Designing a minibinder against a DUF3846 protein

The target is a DUF3846 domain-containing protein from Lachnospiraceae.

Target sequence: MNMILKDGTTIPIVDGSYTGAVVLICDTRQALIDTWAQLTPDNLTEVRITRDDDTPLNTLHGAVMDSMQVVTNPDGTLTVHFYLSETITGDVPTDAEYALAGKILLGEEV

Starting binder sequence: MTVEELLRRLQSANGEWARLLMKHVIFQMAEKFGLSEEEFFAMREELESMSDEEIKRFLEEIIKRYLENQ

The predicted pose of the binder on its target:
């Protein structure tokens, strides 16, 4: 799975489509710092998540990094979570709109 | 809110609003039904291949059908 930034920088990732977090393994602290340095505001204006075969899974527009979590693995590698959110120009659905649409599409009682 | 209110909101909204709604519903479906990663990715791939206007029409059809069957 890959994360592809606005400038075309391609970052190998473990996951980036299921929970809204981008997850990767860095071999070293320097690898993490180098990766993090690519996540500039300009580069985050378009973020594509693809399978290794380039199958598109997600596109984030106007992303911002809310937070980052780093866990040191037993083998000395780092598991990194980049928590991204989209900044969308204009209206976004409200919680009530999300909930009602979910009920309708999932066949639940409204 | 009512289903009629949701339909009116969808009809007046841009396609990005509709895409956000669908992204959220696919996530809800994955949680509720315990979708495998592969099933979830297949749904996301399909959504990503649709234009914003195709998504909007798809949602409008489903909601209108719901209203007709009440």
């Amino acid at each position: 799975m890959n994360m592809i930034l606005k400038d075309g920088t391609t970052i190998p990732i473990v996951d980036g489509s299921y929970t809204g977090a981008v997850v990767l393994i860095c071999d070293t602290r320097q690898a993490l710092i180098d990766t993090w340095a690519q996540l500039t505001p300009d580069n985050l204006t378009e973020v594509r998540i693809t399978r290794d075969d380039d199958t598109p899974l997600n596109t984030l527009h106007g992303a911002v990094m809310d937070s980052m979590q780093v866990v040191t693995n037993p083998d000395g590698t780092l598991t990194v979570h980049f928590y991204l959110s989209e900044t969308i120009t204009g209206d976004v659905p409200t919680d009530a709109e999300y909930a009602l649409a979910g009920k309708i599409l999932l066949g639940e009682e409204v | 809110m009512t289903v009629e209110e949701l339909l009116r909101r969808l009809q007046s909204a841009n396609g990005e609003w509709a895409r956000l709604l669908m992204k959220h519903v696919i996530f809800q479906m994955a949680e509720k039904f315990g979708l495998s990663e592969e099933e979830f990715f297949a749904m996301r791939e399909e959504l990503e291949s649709m234009s914003d206007e195709e998504i909007k029409r798809f949602l409008e059809e489903i909601i209108k059908r719901y209203l007709e069957n009440q």

Every structure described here, like every gain, loss or neutral effect, is computed rather than measured.

The first candidate changes binder Leu21 to Met, Glu37 to Lys and Ala42 to Asp. Leu21 rests against target Pro93, Tyr98 and Ala101, Glu37 lies near target Asp15, and Ala42 grazes target Arg51. This variant's predicted binding is stronger than that of the starting design, making it the current lead. Met21 also reaches target Glu97, Asp42 forms a salt bridge with Arg51, and Lys37 removes a negative charge beside Asp15. Better charge matching may help, though the three effects cannot be separated.

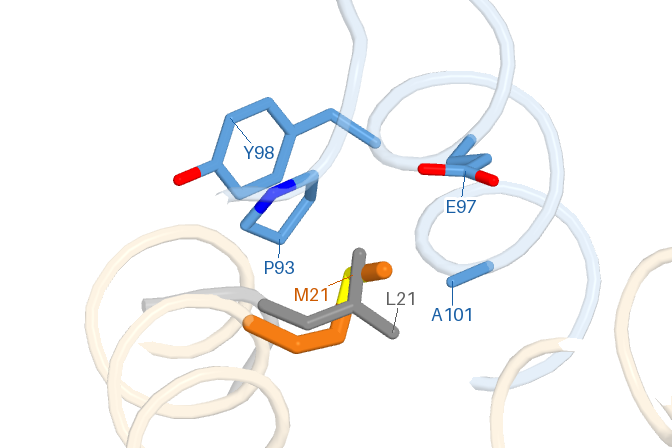
Leu21 to Met, with the old side chain gray, the new one orange, and target Pro93, Glu97, Tyr98 and Ala101 blue. The close-ups each come from a single predicted structure, whose polar contacts are dashed; some don't hold up in repeat predictions, and the text doesn't count them.

Next come Leu20 to Phe, Gln28 to Asp and Glu48 to Gly. Leu20 touches target Val92 and Pro93, Gln28 makes only glancing contact, and Glu48 lies along target Pro56 to Asn58 and hydrogen bonds to Thr59. Compared with the current lead, the set is predicted to reduce affinity. Phe20 keeps its neighbours, but Gly48 gives up the hydrogen bond and most of the packing, a plausible cause.

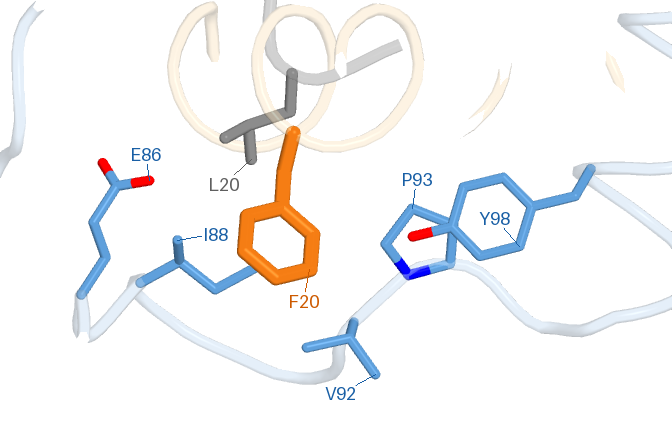
Leu20 to Phe, near target Ile88, Val92 and Pro93.

In the binder's third helix, a candidate changes Phe41 to Lys and Glu45 to Leu. Phe41 sits among target Met1, Tyr18 and Leu57, while Glu45 pairs with target Arg51 and touches Thr55. Together they make for a worse predicted binder. Neither new side chain holds a steady contact, and lysine probably suits the largely nonpolar site around position 41 poorly.

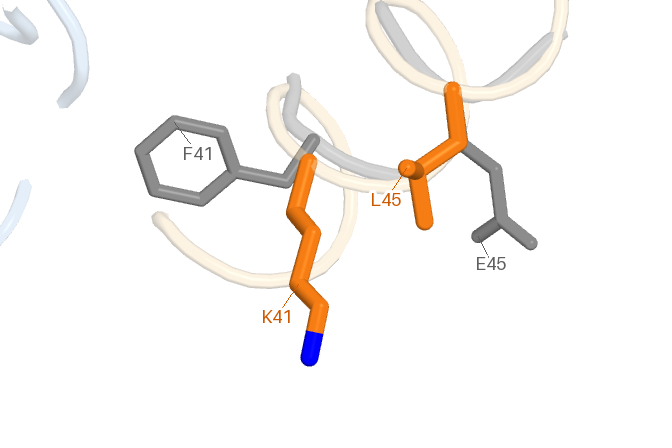
Phe41 to Lys and Glu45 to Leu, with the old binder laid onto the new pose.

The same helix takes Glu38 to Phe and Arg44 to Asn. Glu38 forms a salt bridge with target Arg51, and Arg44 hydrogen bonds to target Asn58. When these are introduced into the current lead, modelled binding is weakened. Both interactions disappear, presumably because phenylalanine has no charge and asparagine has too little reach.

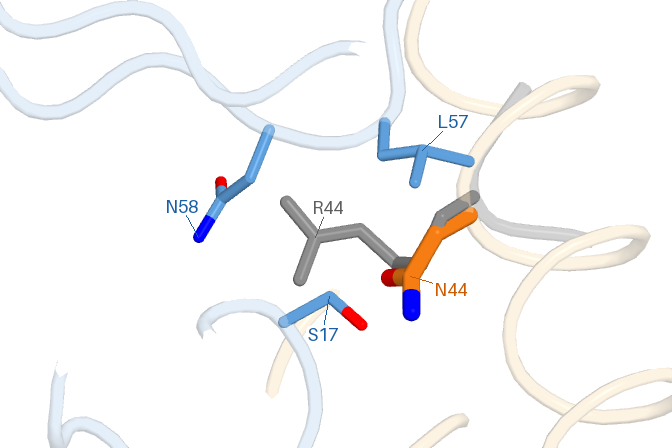
Arg44 to Asn, with target Ser17, Leu57 and Asn58.

Another candidate combines Leu6 to Arg, Lys37 to Met and Glu45 to Lys. Leu6, in the first helix, nestles against target Glu97, Leu100 and Ala101; Lys37 skims target Tyr18, and Glu45 pairs with target Arg51. Its computed binding is far weaker than that of the current lead. No reliable bound arrangement emerges, so explanations are tentative: Arg6 would put charge in a mostly nonpolar spot, and Lys45 could repel Arg51.

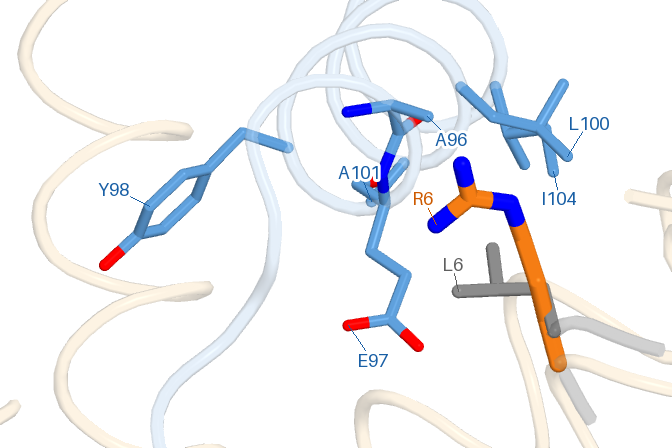
Leu6 to Arg, laid onto the earlier design's pose beside target Glu97, Leu100 and Ala101.

Now consider Arg9 to Tyr, Trp17 to His and Gln28 to Ser. Arg9 forms salt bridges with target Asp91 and Glu97, Trp17 covers those residues plus Val92 and Pro93, and Gln28 is peripheral. Relative to the current lead, the combination is predicted to reduce affinity sharply. Tyr9 and His17 find hydrogen bonds to the target backbone, but the salt bridges go and binder Leu20 leaves target Val92 and Pro93. The new bonds apparently cannot replace charge pairing and broad nonpolar cover.

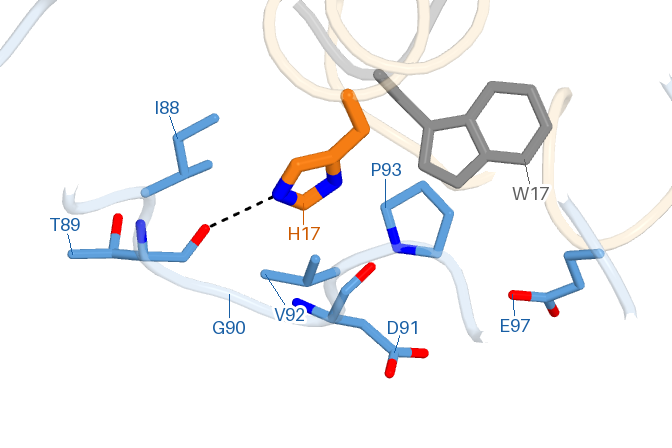
Trp17 to His, beside target Ile88 through Pro93 and Glu97.

A single substitution, Phe41 to Tyr, adds a hydroxyl to the binder ring lying among target Met1, Tyr18 and Leu57. It makes for a better predicted binder and is carried forward. The ring keeps those contacts and gains hydrogen bonds to target Asp15 and the backbone of Gly16, Ser17 and Tyr18. Here the credit belongs to one change, which likely works by satisfying a polar loop without sacrificing packing.

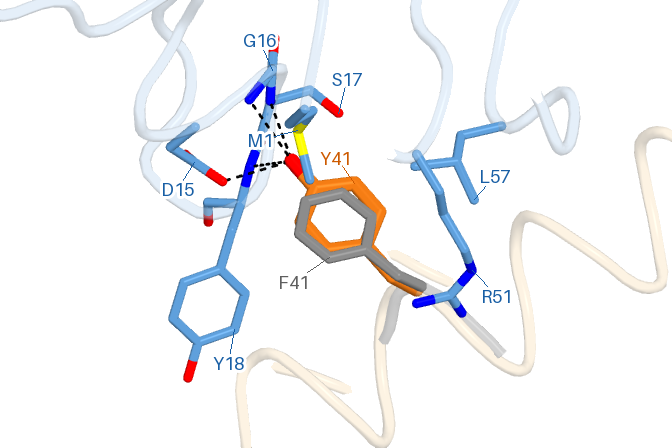
Phe41 to Tyr, among target Met1, Asp15 through Tyr18, and Leu57.

The next candidate carries Lys23 to Ser and Phe40 to Met. Lys23 hydrogen bonds to target Asn58 and the backbone of Thr59, and Phe40 leans on target Ser17 and Tyr18. When the pair enters the current lead, predicted binding is greatly weakened. Ser23 seems too short to reach its partners, and Met40 retains only Tyr18. Either loss could matter.

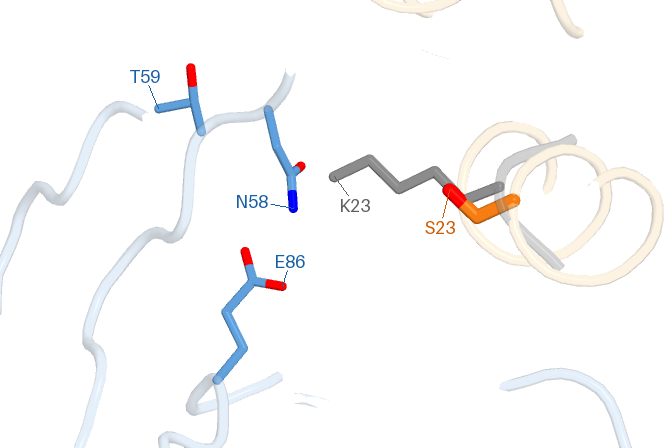
Lys23 to Ser, with target Asn58, Thr59 and Glu86.

Phe40 to Met appears again, with Leu20 to Met and Arg44 to Leu. Phe40 meets target Ser17 and Tyr18, Leu20 meets target Ile88, Val92 and Pro93, and Arg44 now only brushes the target. This variant's modelled binding is weaker than that of the current lead. Met20 keeps the same partners and Leu44 stays marginal, while Met40 has no stable contact. Suspicion falls on the missing ring, although it is not tested alone.

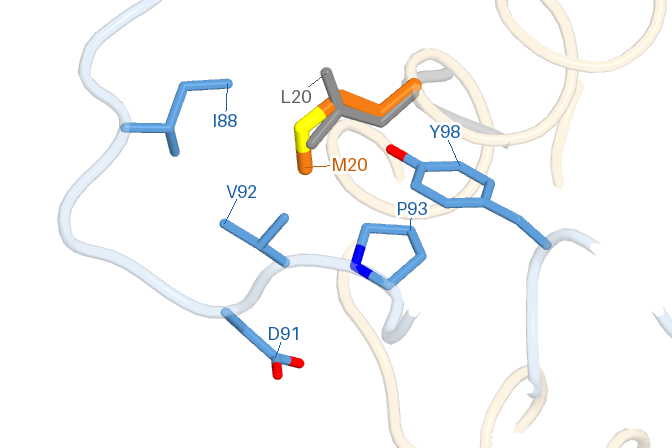
Leu20 to Met, near target Ile88, Val92 and Pro93.

Val3 to Phe, Lys32 to Val and Phe40 to Trp follow. Val3 touches target Leu100 and Ile104, Lys32 bonds to target Glu108 and the backbone of Leu106, and Phe40 lies on target Ser17 and Tyr18. Compared with the current lead, they are predicted to lower affinity greatly. Both larger rings keep their predecessors' partners, but Val32 loses contact, and binder Lys37 and Tyr41 each lose a hydrogen bond to the target backbone. The lost salt bridge and crowding by Trp40 are both possible causes.

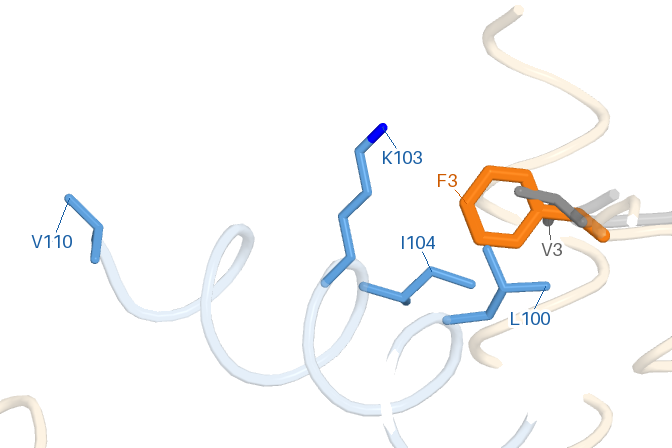
Val3 to Phe, with target Leu100, Lys103, Ile104 and Val110.

A further candidate changes Val25 to Leu, Phe33 to Trp and Glu48 to Gln. Val25 contacts target Leu105, Phe33 grazes target Leu106, and Glu48 spans target Pro56 to Thr59. These make for an essentially unchanged binder in the prediction and are not kept. Leu25 adds target Ala101 and Trp33 settles on Leu106, perhaps offset by contacts lost at binder Met22 and Lys32. Gln48 reproduces the glutamate's interactions, suggesting that reach and hydrogen bonding matter more there than charge.

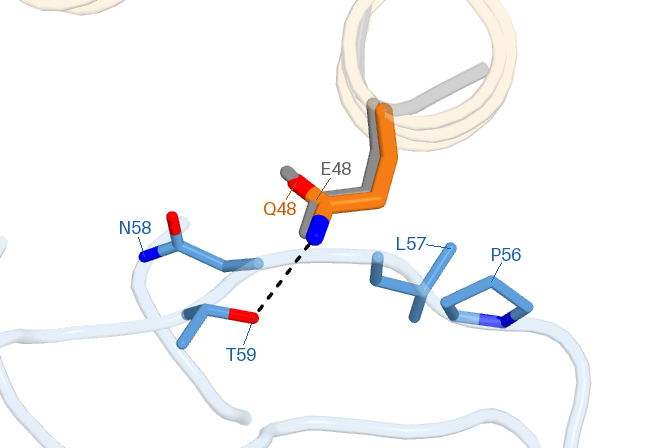
Glu48 to Gln, alongside target Pro56 through Thr59.

Take next Phe33 to Lys and Lys37 to Glu. Phe33 lies at the edge of target Leu106, while Lys37 now pairs with target Asp15, touches Tyr18 and bonds to the backbone of Val14. When both are introduced, computed binding is left about the same, and the current lead stands. Lys33 takes over binder Lys32's hydrogen bond to the Leu106 backbone, and Glu37 puts like charge beside Asp15. Either the effects cancel or the charge at position 37 matters little.

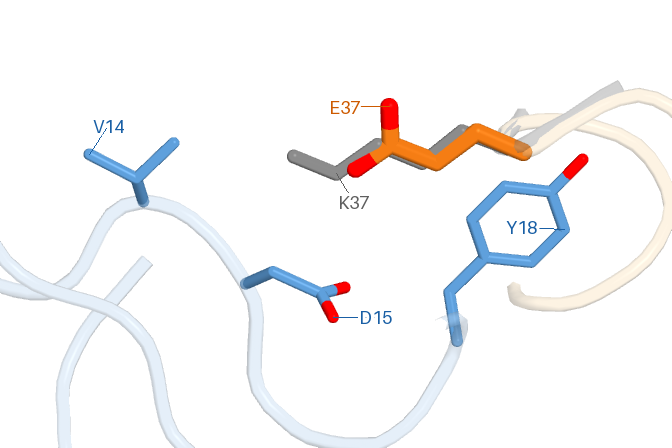
Lys37 to Glu, with target Val14, Asp15 and Tyr18.

The following candidate has Glu16 to Arg and Glu45 to Ala. Glu16 has no regular target partner, whereas Glu45 pairs with target Arg51 and touches Thr55. Its predicted binding is stronger than that of the current lead, which it replaces. Arg16 forms a salt bridge with target Glu86, and Ala45 makes only light contact. The old bridge may be dispensable because binder Asp42 already engages Arg51.

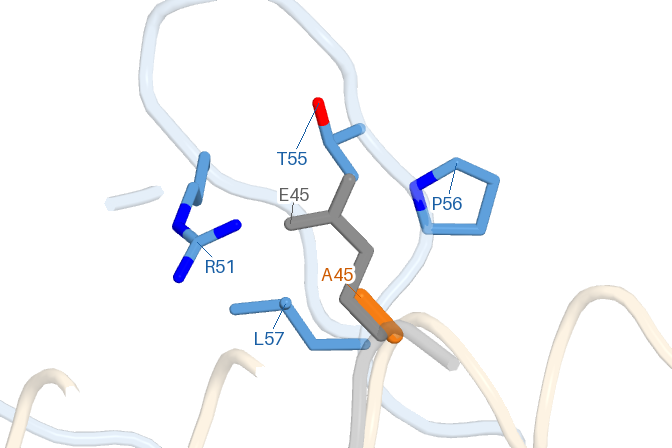
Glu45 to Ala, near target Arg51, Thr55, Pro56 and Leu57.

Met21 to Asp comes with Gln28 to Met and Leu35 to Arg. Met21 fits among target Pro93, Glu97, Tyr98 and Ala101, Gln28 is marginal, and the backbone of Leu35 bonds to target Tyr18. Against the current lead, the trio is predicted to cut affinity steeply. The backbone bond survives and Met28 remains marginal, but Asp21 keeps only Tyr98. A short acid in a nonpolar site beside Glu97 is the likeliest problem.

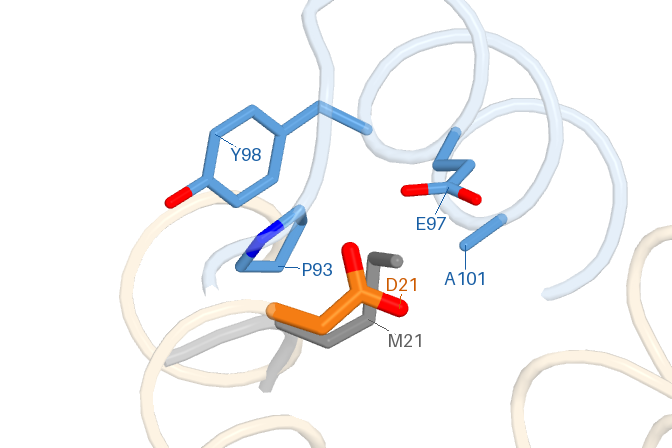
Met21 to Asp, among target Pro93, Glu97, Tyr98 and Ala101.

Next are Leu35 to Ile, Asp42 to Glu and Ile62 to Trp. Leu35 bonds through its backbone to target Tyr18, Asp42 pairs with target Arg51, and Ile62, in the fourth helix, touches target Leu105. They make for a worse predicted binder. Ile35 keeps the bond, but Glu42 loses the salt bridge despite having the same charge, so length may matter. Trp62 still meets Leu105 while binder Met22 no longer does, possibly through crowding.

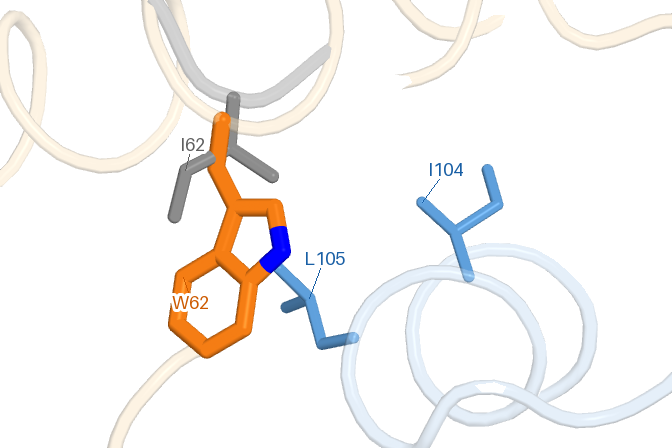
Ile62 to Trp, beside target Ile104 and Leu105.

Another pairing is Asn14 to Ser and Tyr66 to Phe. Asn14, in a binder loop, has no lasting target contact, and Tyr66 rests on target Ile104 and Val110. With these introduced, modelled binding is essentially unchanged, and neither is retained. Phe66 holds the same contacts, so the hydroxyl seems unnecessary. Ser14 gains hydrogen bonds to target Asp91, a reminder that added contacts need not bring a net benefit.

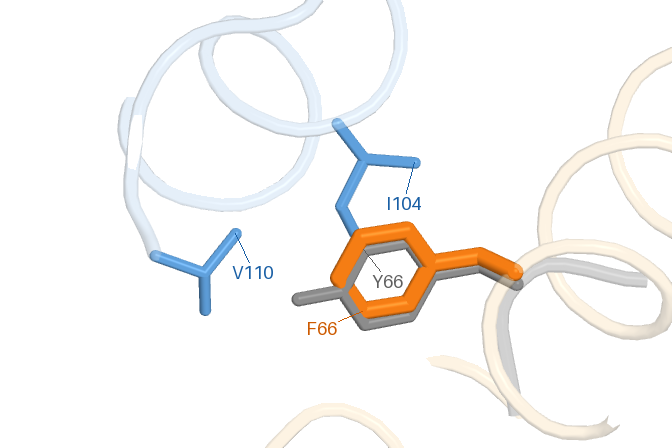
Tyr66 to Phe, with target Ile104 and Val110.

Now Met22 to Trp joins Lys37 to Leu and Phe40 to Ser. Met22 touches target Leu105, Lys37 engages target Val14, Asp15 and Tyr18, and Phe40 covers target Ser17 and Tyr18. This candidate's computed binding is far weaker than that of the current lead. Trp22 stays on Leu105, Leu37 lies against the target loop without polar bonds, and Ser40 loses touch. The result fits a need for phenylalanine at position 40, though the other substitutions may contribute.

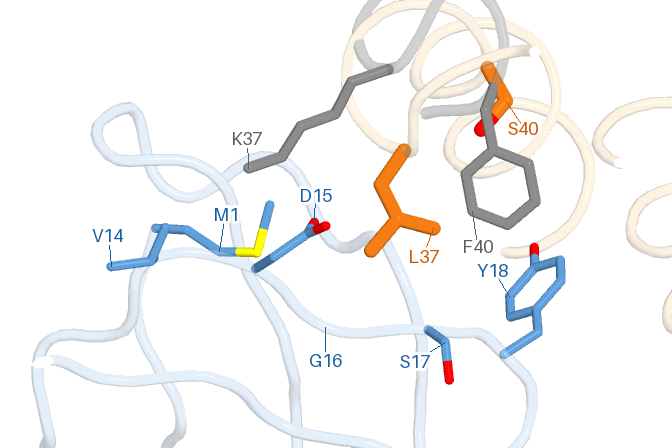
Lys37 to Leu and Phe40 to Ser, near target Met1 and Val14 through Tyr18.

Consider Met29 to Lys, Phe33 to Gln and Arg44 to Met. Met29 contacts target Leu106, which Phe33 only skims, and Arg44 hydrogen bonds to target Asn58. Compared with the current lead, the set is predicted to enhance affinity, and all three are carried forward. Lys29 still touches Leu106, Gln33 lies against it and bonds to its backbone, and Met44 rests on Asn58. Polar side chains may suit the edge around Leu106, but binder Arg16 loses its salt bridge, and the contacts explain the gain only partly.

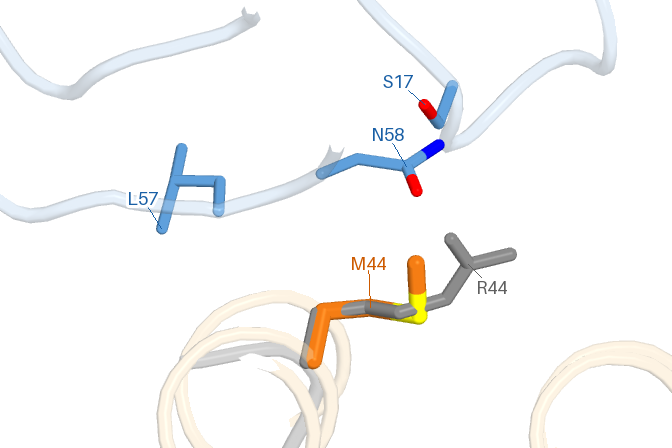
Arg44 to Met, with target Ser17, Leu57 and Asn58.

A candidate then changes Lys32 to Arg and Ala45 to Pro. Lys32 pairs with target Glu108, and Ala45 sits lightly by target Arg51 and Thr55 to Leu57. When these enter the current lead, predicted binding is greatly weakened. Arg32 keeps the salt bridge and Pro45 meets Thr55 and Leu57, yet binder Phe27, Phe40 and Tyr41 all lose packing against target Ser17. Proline, which cannot donate a helical hydrogen bond, may distort the third helix.

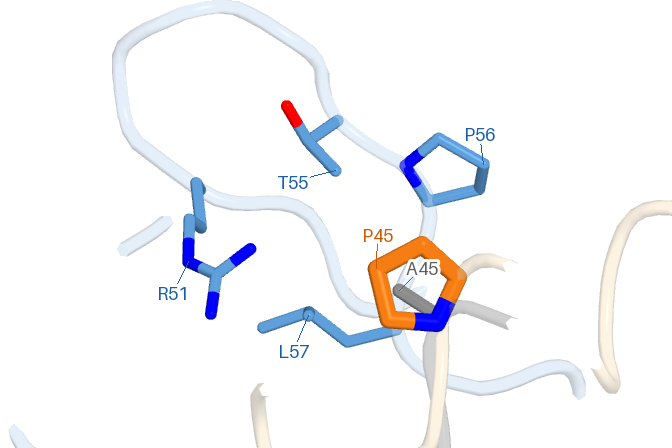
Ala45 to Pro, near target Arg51, Thr55, Pro56 and Leu57.

The best design overall therefore carries Arg16, Met21, Lys29, Gln33, Lys37, Tyr41, Asp42, Met44 and Ala45. It is predicted to bind far better than the starting design, with a confidently modelled interface.

Final binder sequence: MTVEELLRRLQSANGRWARLMMKHVIFQKAEKQGLSKEEFYDMMAELESMSDEEIKRFLEEIIKRYLENQ

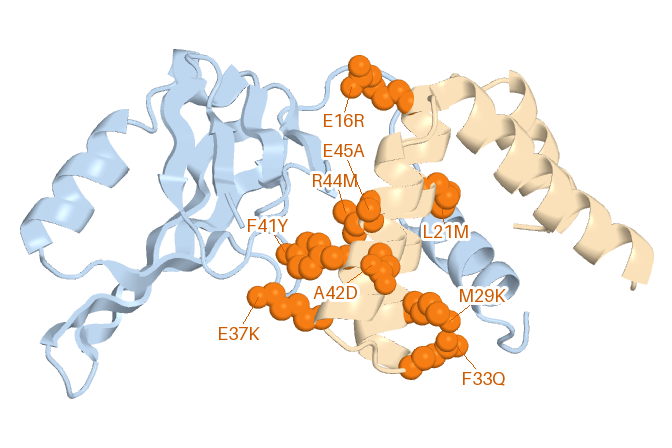
The final complex, with the target pale blue, the binder pale orange, and side chains that differ from the start as orange spheres.

Along the target's Ala96 to Leu106 helix and the loop before it, the predictions favor nonpolar cover from binder Val3, Leu6, Trp17, Leu20, Met21, Met22, Val25 and Ile62, with an aromatic ring at position 66. Polar residues border this patch: binder Arg9 pairs with target Asp91 and Glu97, Lys32 with target Glu108, and Gln33 with the backbone of target Leu106.

At the target's Asp15 to Tyr18 loop, they favor binder Tyr41, the only substitution whose benefit is isolated, and Phe40, whose replacements all occur in poorer candidates. Nearby, they favor binder Asp42 opposite target Arg51, and long side chains facing target Asn58 and Thr59: Lys23, Met44, and Glu or Gln at position 48.

With the caution that most substitutions come in groups, the predictions argue against charge at binder positions 6, 21 and 41, against shortening the side chains at 17, 23, 32 and 48, and against proline at position 45 in the third helix.